# Interface mutations in a minibinder against redox protein fmp46

The target is mitochondrial redox protein fmp46 from leotiomyceta, or possibly one domain of it.

Target sequence: MFRAGKTLDVITLFHRPSVQASVRAQTVLRQAAAQASQSATEDQASDHSHQNATVTRTDPFDLEVTEAPPTPDQLRSIFEYVGSGRAGELVKGAASESDALRKVKEDGGLFIRPVTVDWNEGRAVIGDNDSEILKLLKMDKKSEAGP

Starting binder sequence: SEDEEDIAAMIALLADLPAKKIMGKAMSLMALYKRERKAEGMSDEEAEEIKKRYNARVDALARRRRREEAEARRQ

Predicted starting complex, target first:
């Protein structure tokens, strides 16, 4: 019987290896996930004196990299996270969110990659802008709403 | 089966969440479940099958909760 233990926030990269921007986004996310995991491991191994690593503010997260398209409710969530009116940026040829949902159900290849999603905080980034991806990751753990 | 009991247990942990929190918690639970079951020898194929069934139930729950919240706001 499954019992919930400690969970981590999940960051999903919707990935397509043939797209250079998607490879760049994956590289950034893998480096961030490794740094977060290293900090957590060093914190538990208390006899290390690597103080720079132990004082980082990076919280660990699970990185999911998938080539599968989002499910219908996942796609609805992504639309909500990026804001209304952006269906055409997420799904090739989509005229509306309803049209996008139908199109992706028929052909998952129409979902544009890369897209990075934080499901726990409700944020998403379209494309491979390093600053926006890193901002997404930092705002999950310590950001206040605005300055 | 044991898989169905595990899926039901995870869905039960989502049952009282507001609609906007369901997807994030659902993802975190599935990630934990996969990690624990793969450490016990679950194959990638088994994990993907369980994930598909689980995600279908999560989608249905989230859709229902959104409708309930919209109706409650009108009253």

All structures and binding outcomes here are computed predictions, and none has been measured experimentally.

## The middle of helix 2 and the polar face of helix 3

Step 1 examines the binder mutations M27->L and S28->L together. Predicted binding is greatly diminished. In the starting design, M27 on helix 2 rests against target V10, Q74 and W119, while S28 lies against target T7 and hydrogen-bonds to N120 and the L8 backbone. The double mutant cannot be placed on the target with confidence. A leucine side chain cannot make serine's hydrogen bonds, which may contribute, but the two mutations are not separated here. The starting design remains the incumbent, the best design so far and the basis for the next step.

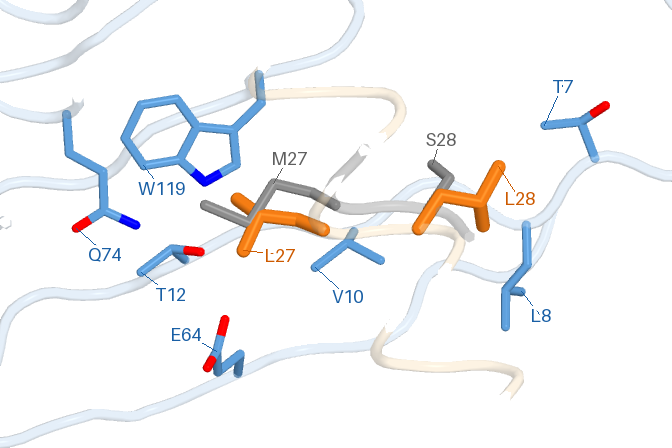
M27->L and S28->L near target T7, L8, V10, Q74 and W119, with old side chains in gray, new ones in orange and target residues in blue. The close-ups each come from a single predicted structure, whose polar contacts are dashed; a bond that most other predictions lack is treated as absent in the text.

In step 2, the binder bearing D59->Y is predicted to engage the target less tightly than the incumbent does. D59, on helix 3, hydrogen-bonds to target T71 and the backbone of D73. Tyrosine still touches D73 but makes neither bond, and the salt bridge from binder K51 to target E64 also disappears. The aspartate's hydrogen bonds appear to be worth the cost of placing its negative charge near D73.

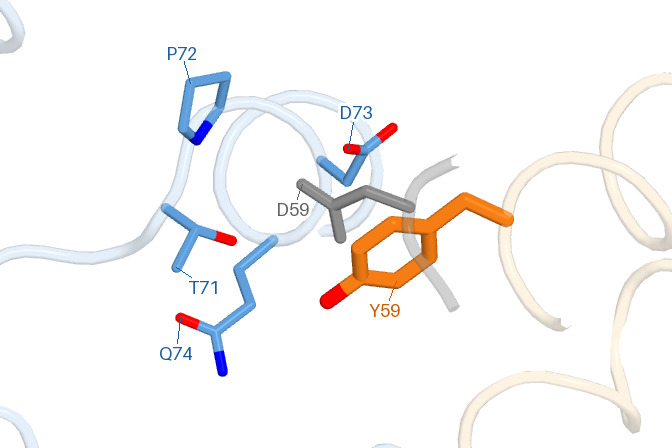
D59->Y beside target T71, P72, D73 and Q74.

In step 3, L29->I with R66->Y is expected to weaken binding. On helix 2, isoleucine settles against target F2, which leucine only grazes. On helix 3, tyrosine gives up the arginine's salt bridge to target D73 and finds no lasting contact, while binder D59 loses its bond to the D73 backbone. These losses plausibly outweigh the nonpolar gain, although neither mutation is tested alone.

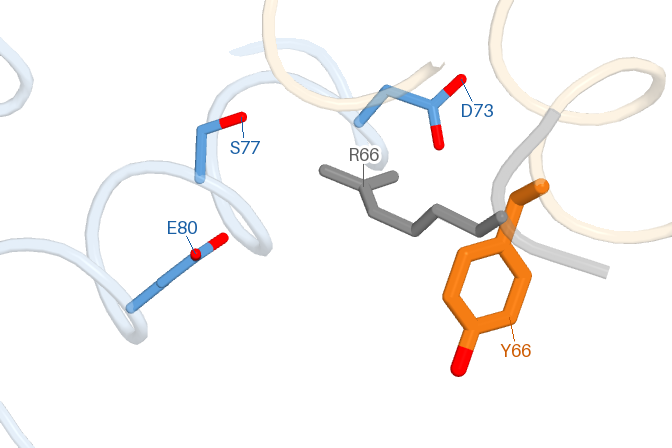
R66->Y with target D73, S77 and E80.

Step 4 examines M27->E, which sharply reduces modelled binding. Glutamate keeps the methionine's contacts with target V10 and W119 and forms a hydrogen bond to Q74, so the contacts alone do not explain the drop. A likely cause is the cost of partly burying a charge against nonpolar side chains, in the vicinity of the target's acidic E64.

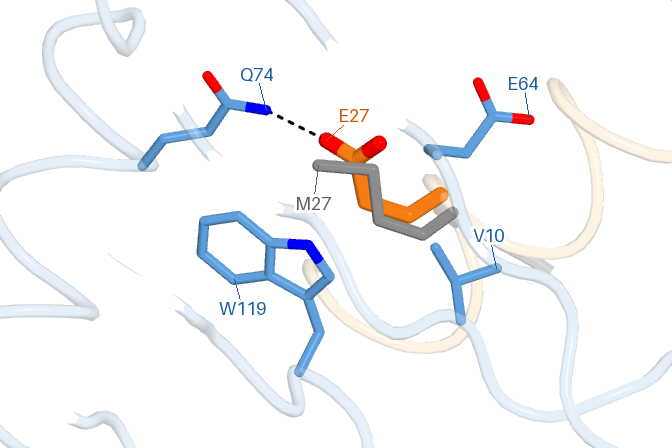
M27->E among target V10, E64, Q74 and W119.

In step 5, the binder carrying R66->M is computed to hold the target less tightly than the incumbent. Methionine is long but uncharged, and it makes no steady contact in place of the salt bridge to target D73. Binder D59 also loses its hydrogen bonds to target T71 and D73, suggesting that the arginine helps keep this stretch of helix 3 in position.

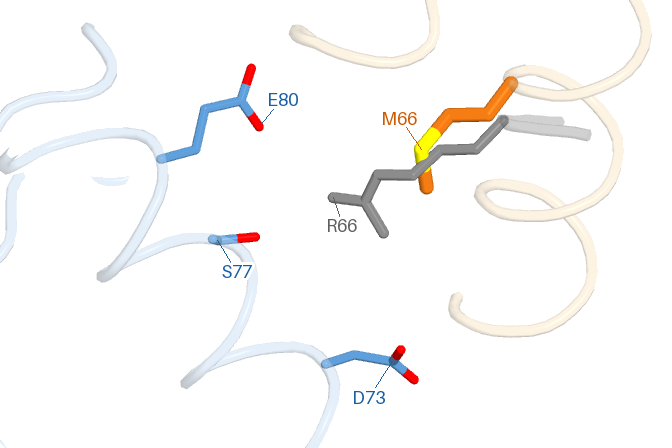
R66->M near target D73, S77 and E80.

In step 6, L13->A with R66->E is expected to weaken binding. L13, on helix 1, only brushes target F2 and A4, and alanine has no persistent contact. Glutamate at 66 trades the salt bridge to target D73 for a position near the like-charged E80. Charge repulsion is a reasonable explanation, though a contribution from the alanine cannot be excluded.

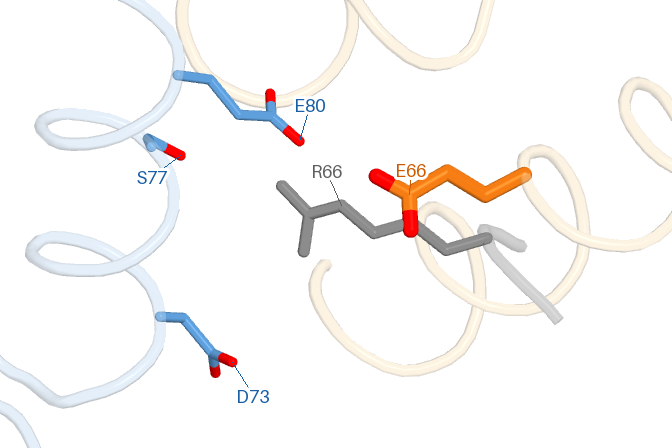
R66->E alongside target D73, S77 and E80.

## Helices 2 and 3 around the target's acidic residues

Step 7 examines A19->Q on helix 2. Predicted binding is enhanced, and the variant becomes the incumbent. Alanine has no steady contact, whereas glutamine just reaches target D73, S77 and E80. Binder M27 meanwhile loses contact with target Q74. A longer, neutral polar side chain may suit this acidic surface, but such light contacts do not clearly account for the gain.

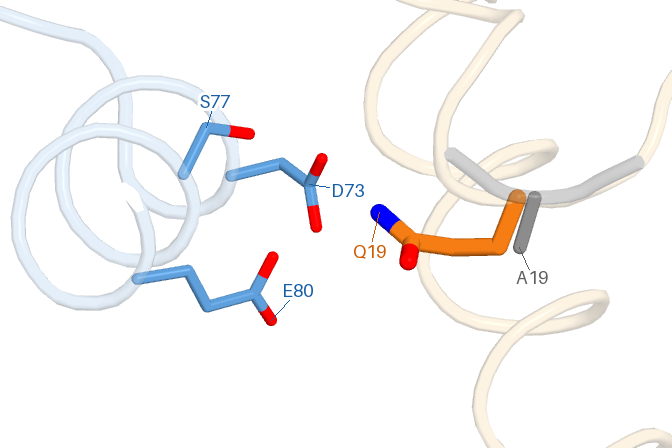
A19->Q with target D73, S77 and E80.

In step 8, the binder bearing M27->F is predicted to engage the target more tightly than the incumbent does. Phenylalanine retains the contacts with target V10 and W119 and extends to E64 and Q74. Its broad, uncharged ring probably covers this partly nonpolar patch more fully than methionine. F27 is carried forward with Q19.

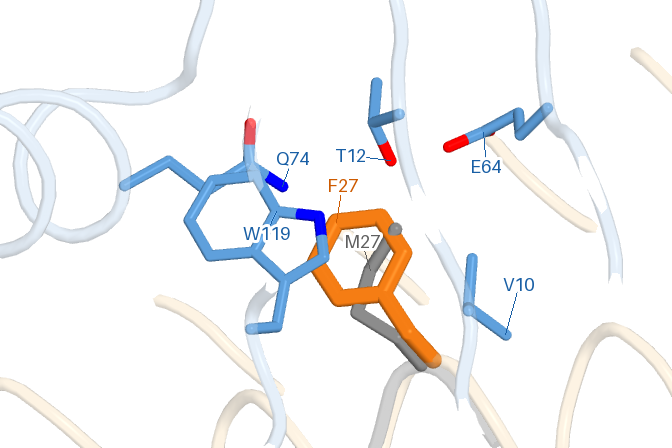
M27->F among target V10, T12, E64, Q74 and W119.

In step 9, R66->L is expected to weaken binding severely. In the current incumbent, R66 forms salt bridges with target D73 and E80, hydrogen-bonds to S77 and lies along R76. Leucine keeps none of these, and binder D59 again loses its bond to the D73 backbone. A shorter hydrocarbon side chain seems to offer little to this charged target helix.

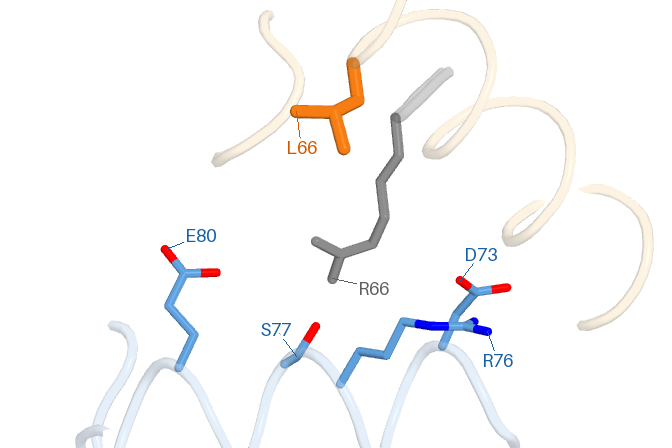
R66->L beside target D73, R76, S77 and E80.

Step 10 examines A31->S together with R63->A, and the pair improves computed binding. On helix 2, serine turns a simple contact with target D62 into a hydrogen bond. On helix 3, R63 only skims target D73 and R76, and alanine remains marginally in touch with D73. Binder S28 regains its bond to target N120, although R66 now sits close to the like charge of target R76. Either the new hydroxyl or the removal of a positive charge near R76 could help, and their effects are not separated. Both mutations join the incumbent.

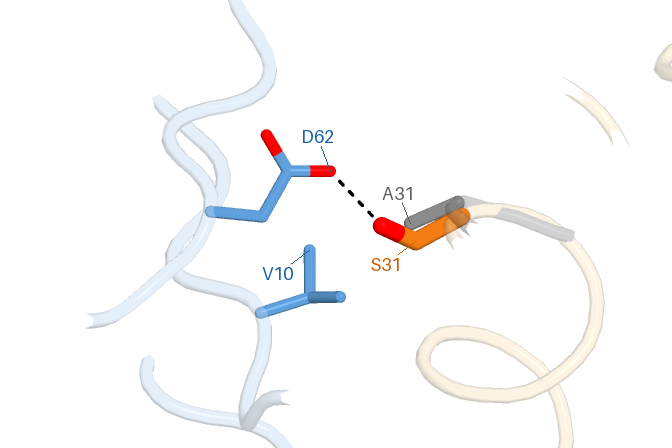
A31->S with target V10 and D62.

## The surface around target W119

In step 11, the binder bearing M23->I is predicted to engage the target far less tightly than the incumbent. M23, on helix 2, spans target D73, Q74 and W119, while isoleucine reaches only W119. A new hydrogen bond from binder Q19 to target D73 does not compensate. The site appears to need methionine's length and flexibility, which a β-branched side chain lacks.

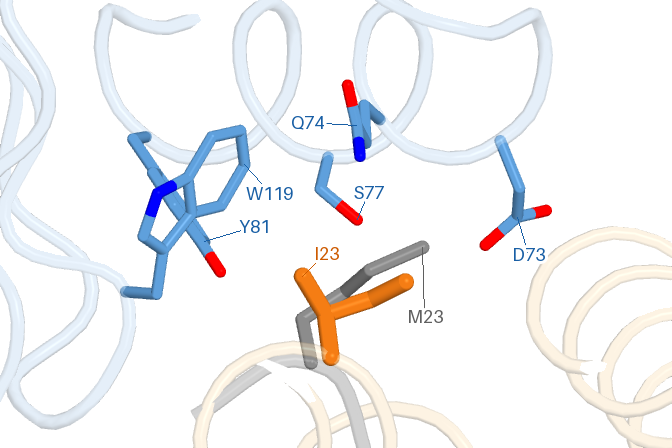
M23->I near target D73, Q74, S77, Y81 and W119.

In step 12, G24->A with F27->E is expected to weaken binding. Alanine touches target W119 and N120, but the glycine's backbone hydrogen bond to N120 is gone, as is the bond from binder S28 to that residue. Glutamate stays against target V10 and W119 and hydrogen-bonds to Q74, without the ring's contact with E64. Charge burial, as inferred in step 4, and disruption around N120 may both contribute, despite new hydrogen bonds from binder Q19 and R66.

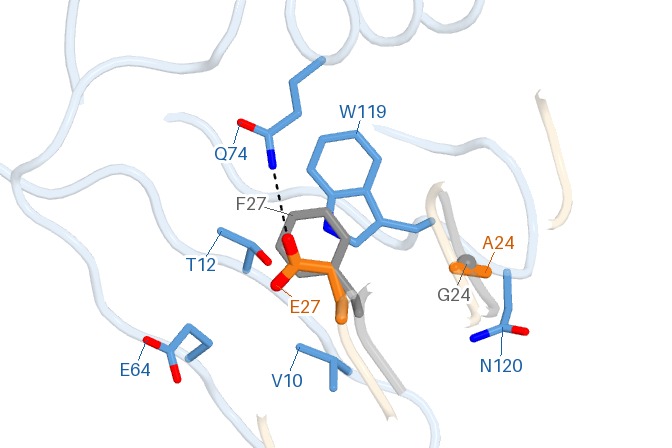
G24->A and F27->E with target V10, E64, Q74, W119 and N120.

## The target segment from T71 to E80

Step 13 examines D59->L, which greatly diminishes predicted binding. Leucine is similar to aspartate in shape, but its side chain cannot hydrogen-bond to target T71 or the D73 backbone. No reliable bound arrangement emerges, so its contacts are unknown. Together with the tyrosine of step 2, the result suggests that this position needs a compact hydrogen-bond acceptor.

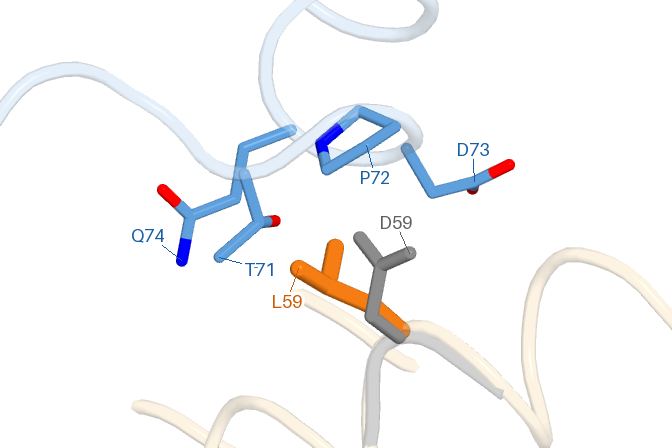
D59->L, with the variant laid onto the incumbent's pose, beside target T71, P72, D73 and Q74.

In step 14, the binder carrying A62->M is modelled as binding much less tightly than the incumbent. Both side chains at this helix 3 position lie against target D73, and the variant even adds a hydrogen bond from the backbone of binder A63 to D73. The contacts leave the loss unexplained, though crowding by the larger side chain is one possibility.

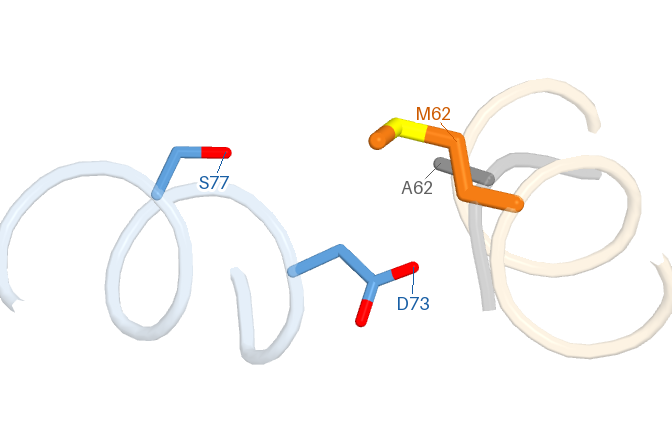
A62->M next to target D73 and S77.

In step 15, F27->L is expected to weaken binding. Leucine preserves the contacts with target V10 and W119 but not those with E64 and Q74. Binder G24 and S28 both lose their hydrogen bonds to target N120, while Q19 and R66 gain bonds to target D73 and S77, respectively. Nonpolar character alone thus seems insufficient, and the larger ring may help seat helix 2.

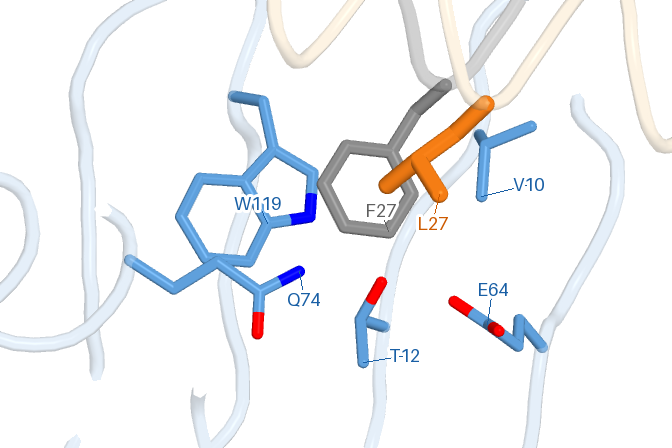
F27->L among target V10, T12, E64, Q74 and W119.

Step 16 examines R66->K, which strongly reduces predicted binding. Lysine keeps the positive charge yet makes no stable contact, giving up the salt bridges to target D73 and E80 and the contact with R76. Binder D59 also fits less closely against target T71. Arginine's longer reach and branched guanidinium group probably let it bridge both carboxylates in a way that lysine cannot.

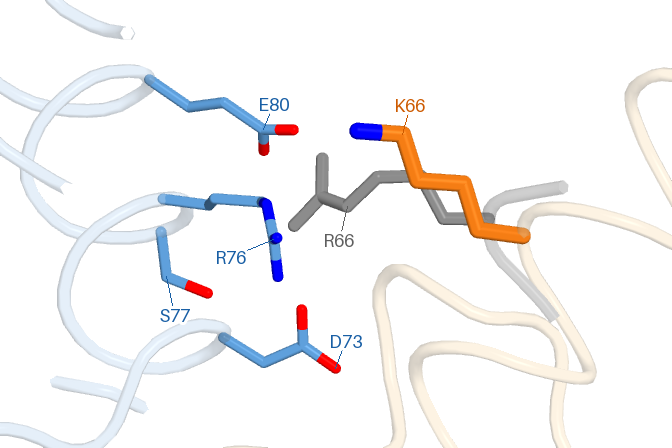
R66->K with target D73, R76, S77 and E80.

## The whole interface

The best design is the incumbent from step 10, which carries A19->Q, M27->F, A31->S and R63->A. Its predicted binding is far better than that of the starting design, and its interface is modelled with confidence.

Final binder sequence: SEDEEDIAAMIALLADLPQKKIMGKAFSLMSLYKRERKAEGMSDEEAEEIKKRYNARVDALAARRRREEAEARRQ

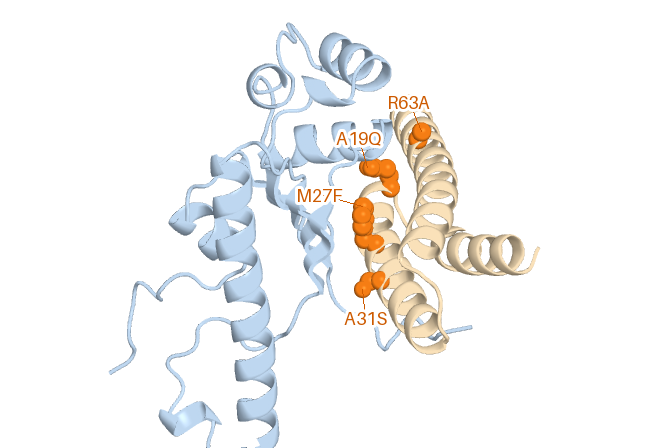
The final complex, with the target in pale blue, the binder in pale orange and side chains that differ from the start as orange spheres.

On binder helix 2, the predictions favor large, uncharged side chains against target W119: a flexible methionine at 23 and an aromatic ring at 27, which also covers target V10. Around them, they favor small residues that make hydrogen bonds, with G24 and S28 meeting target N120 and S31 meeting target D62, although these positions are changed only in paired mutations. Glutamine is preferred to alanine at 19, on the rim. Binder M10, L29, L32 and Y33 gather around target F2, and K51 pairs with target E64, but no step isolates their contributions.

On helix 3, the predictions favor aspartate at 59 for target T71 and the D73 backbone, a small alanine at 62, and arginine specifically at 66 for target D73 and E80. They disfavor glutamate or leucine at 27, isoleucine at 23, tyrosine or leucine at 59, the bulk of methionine at 62, and every replacement tried at 66, including one that preserves the charge.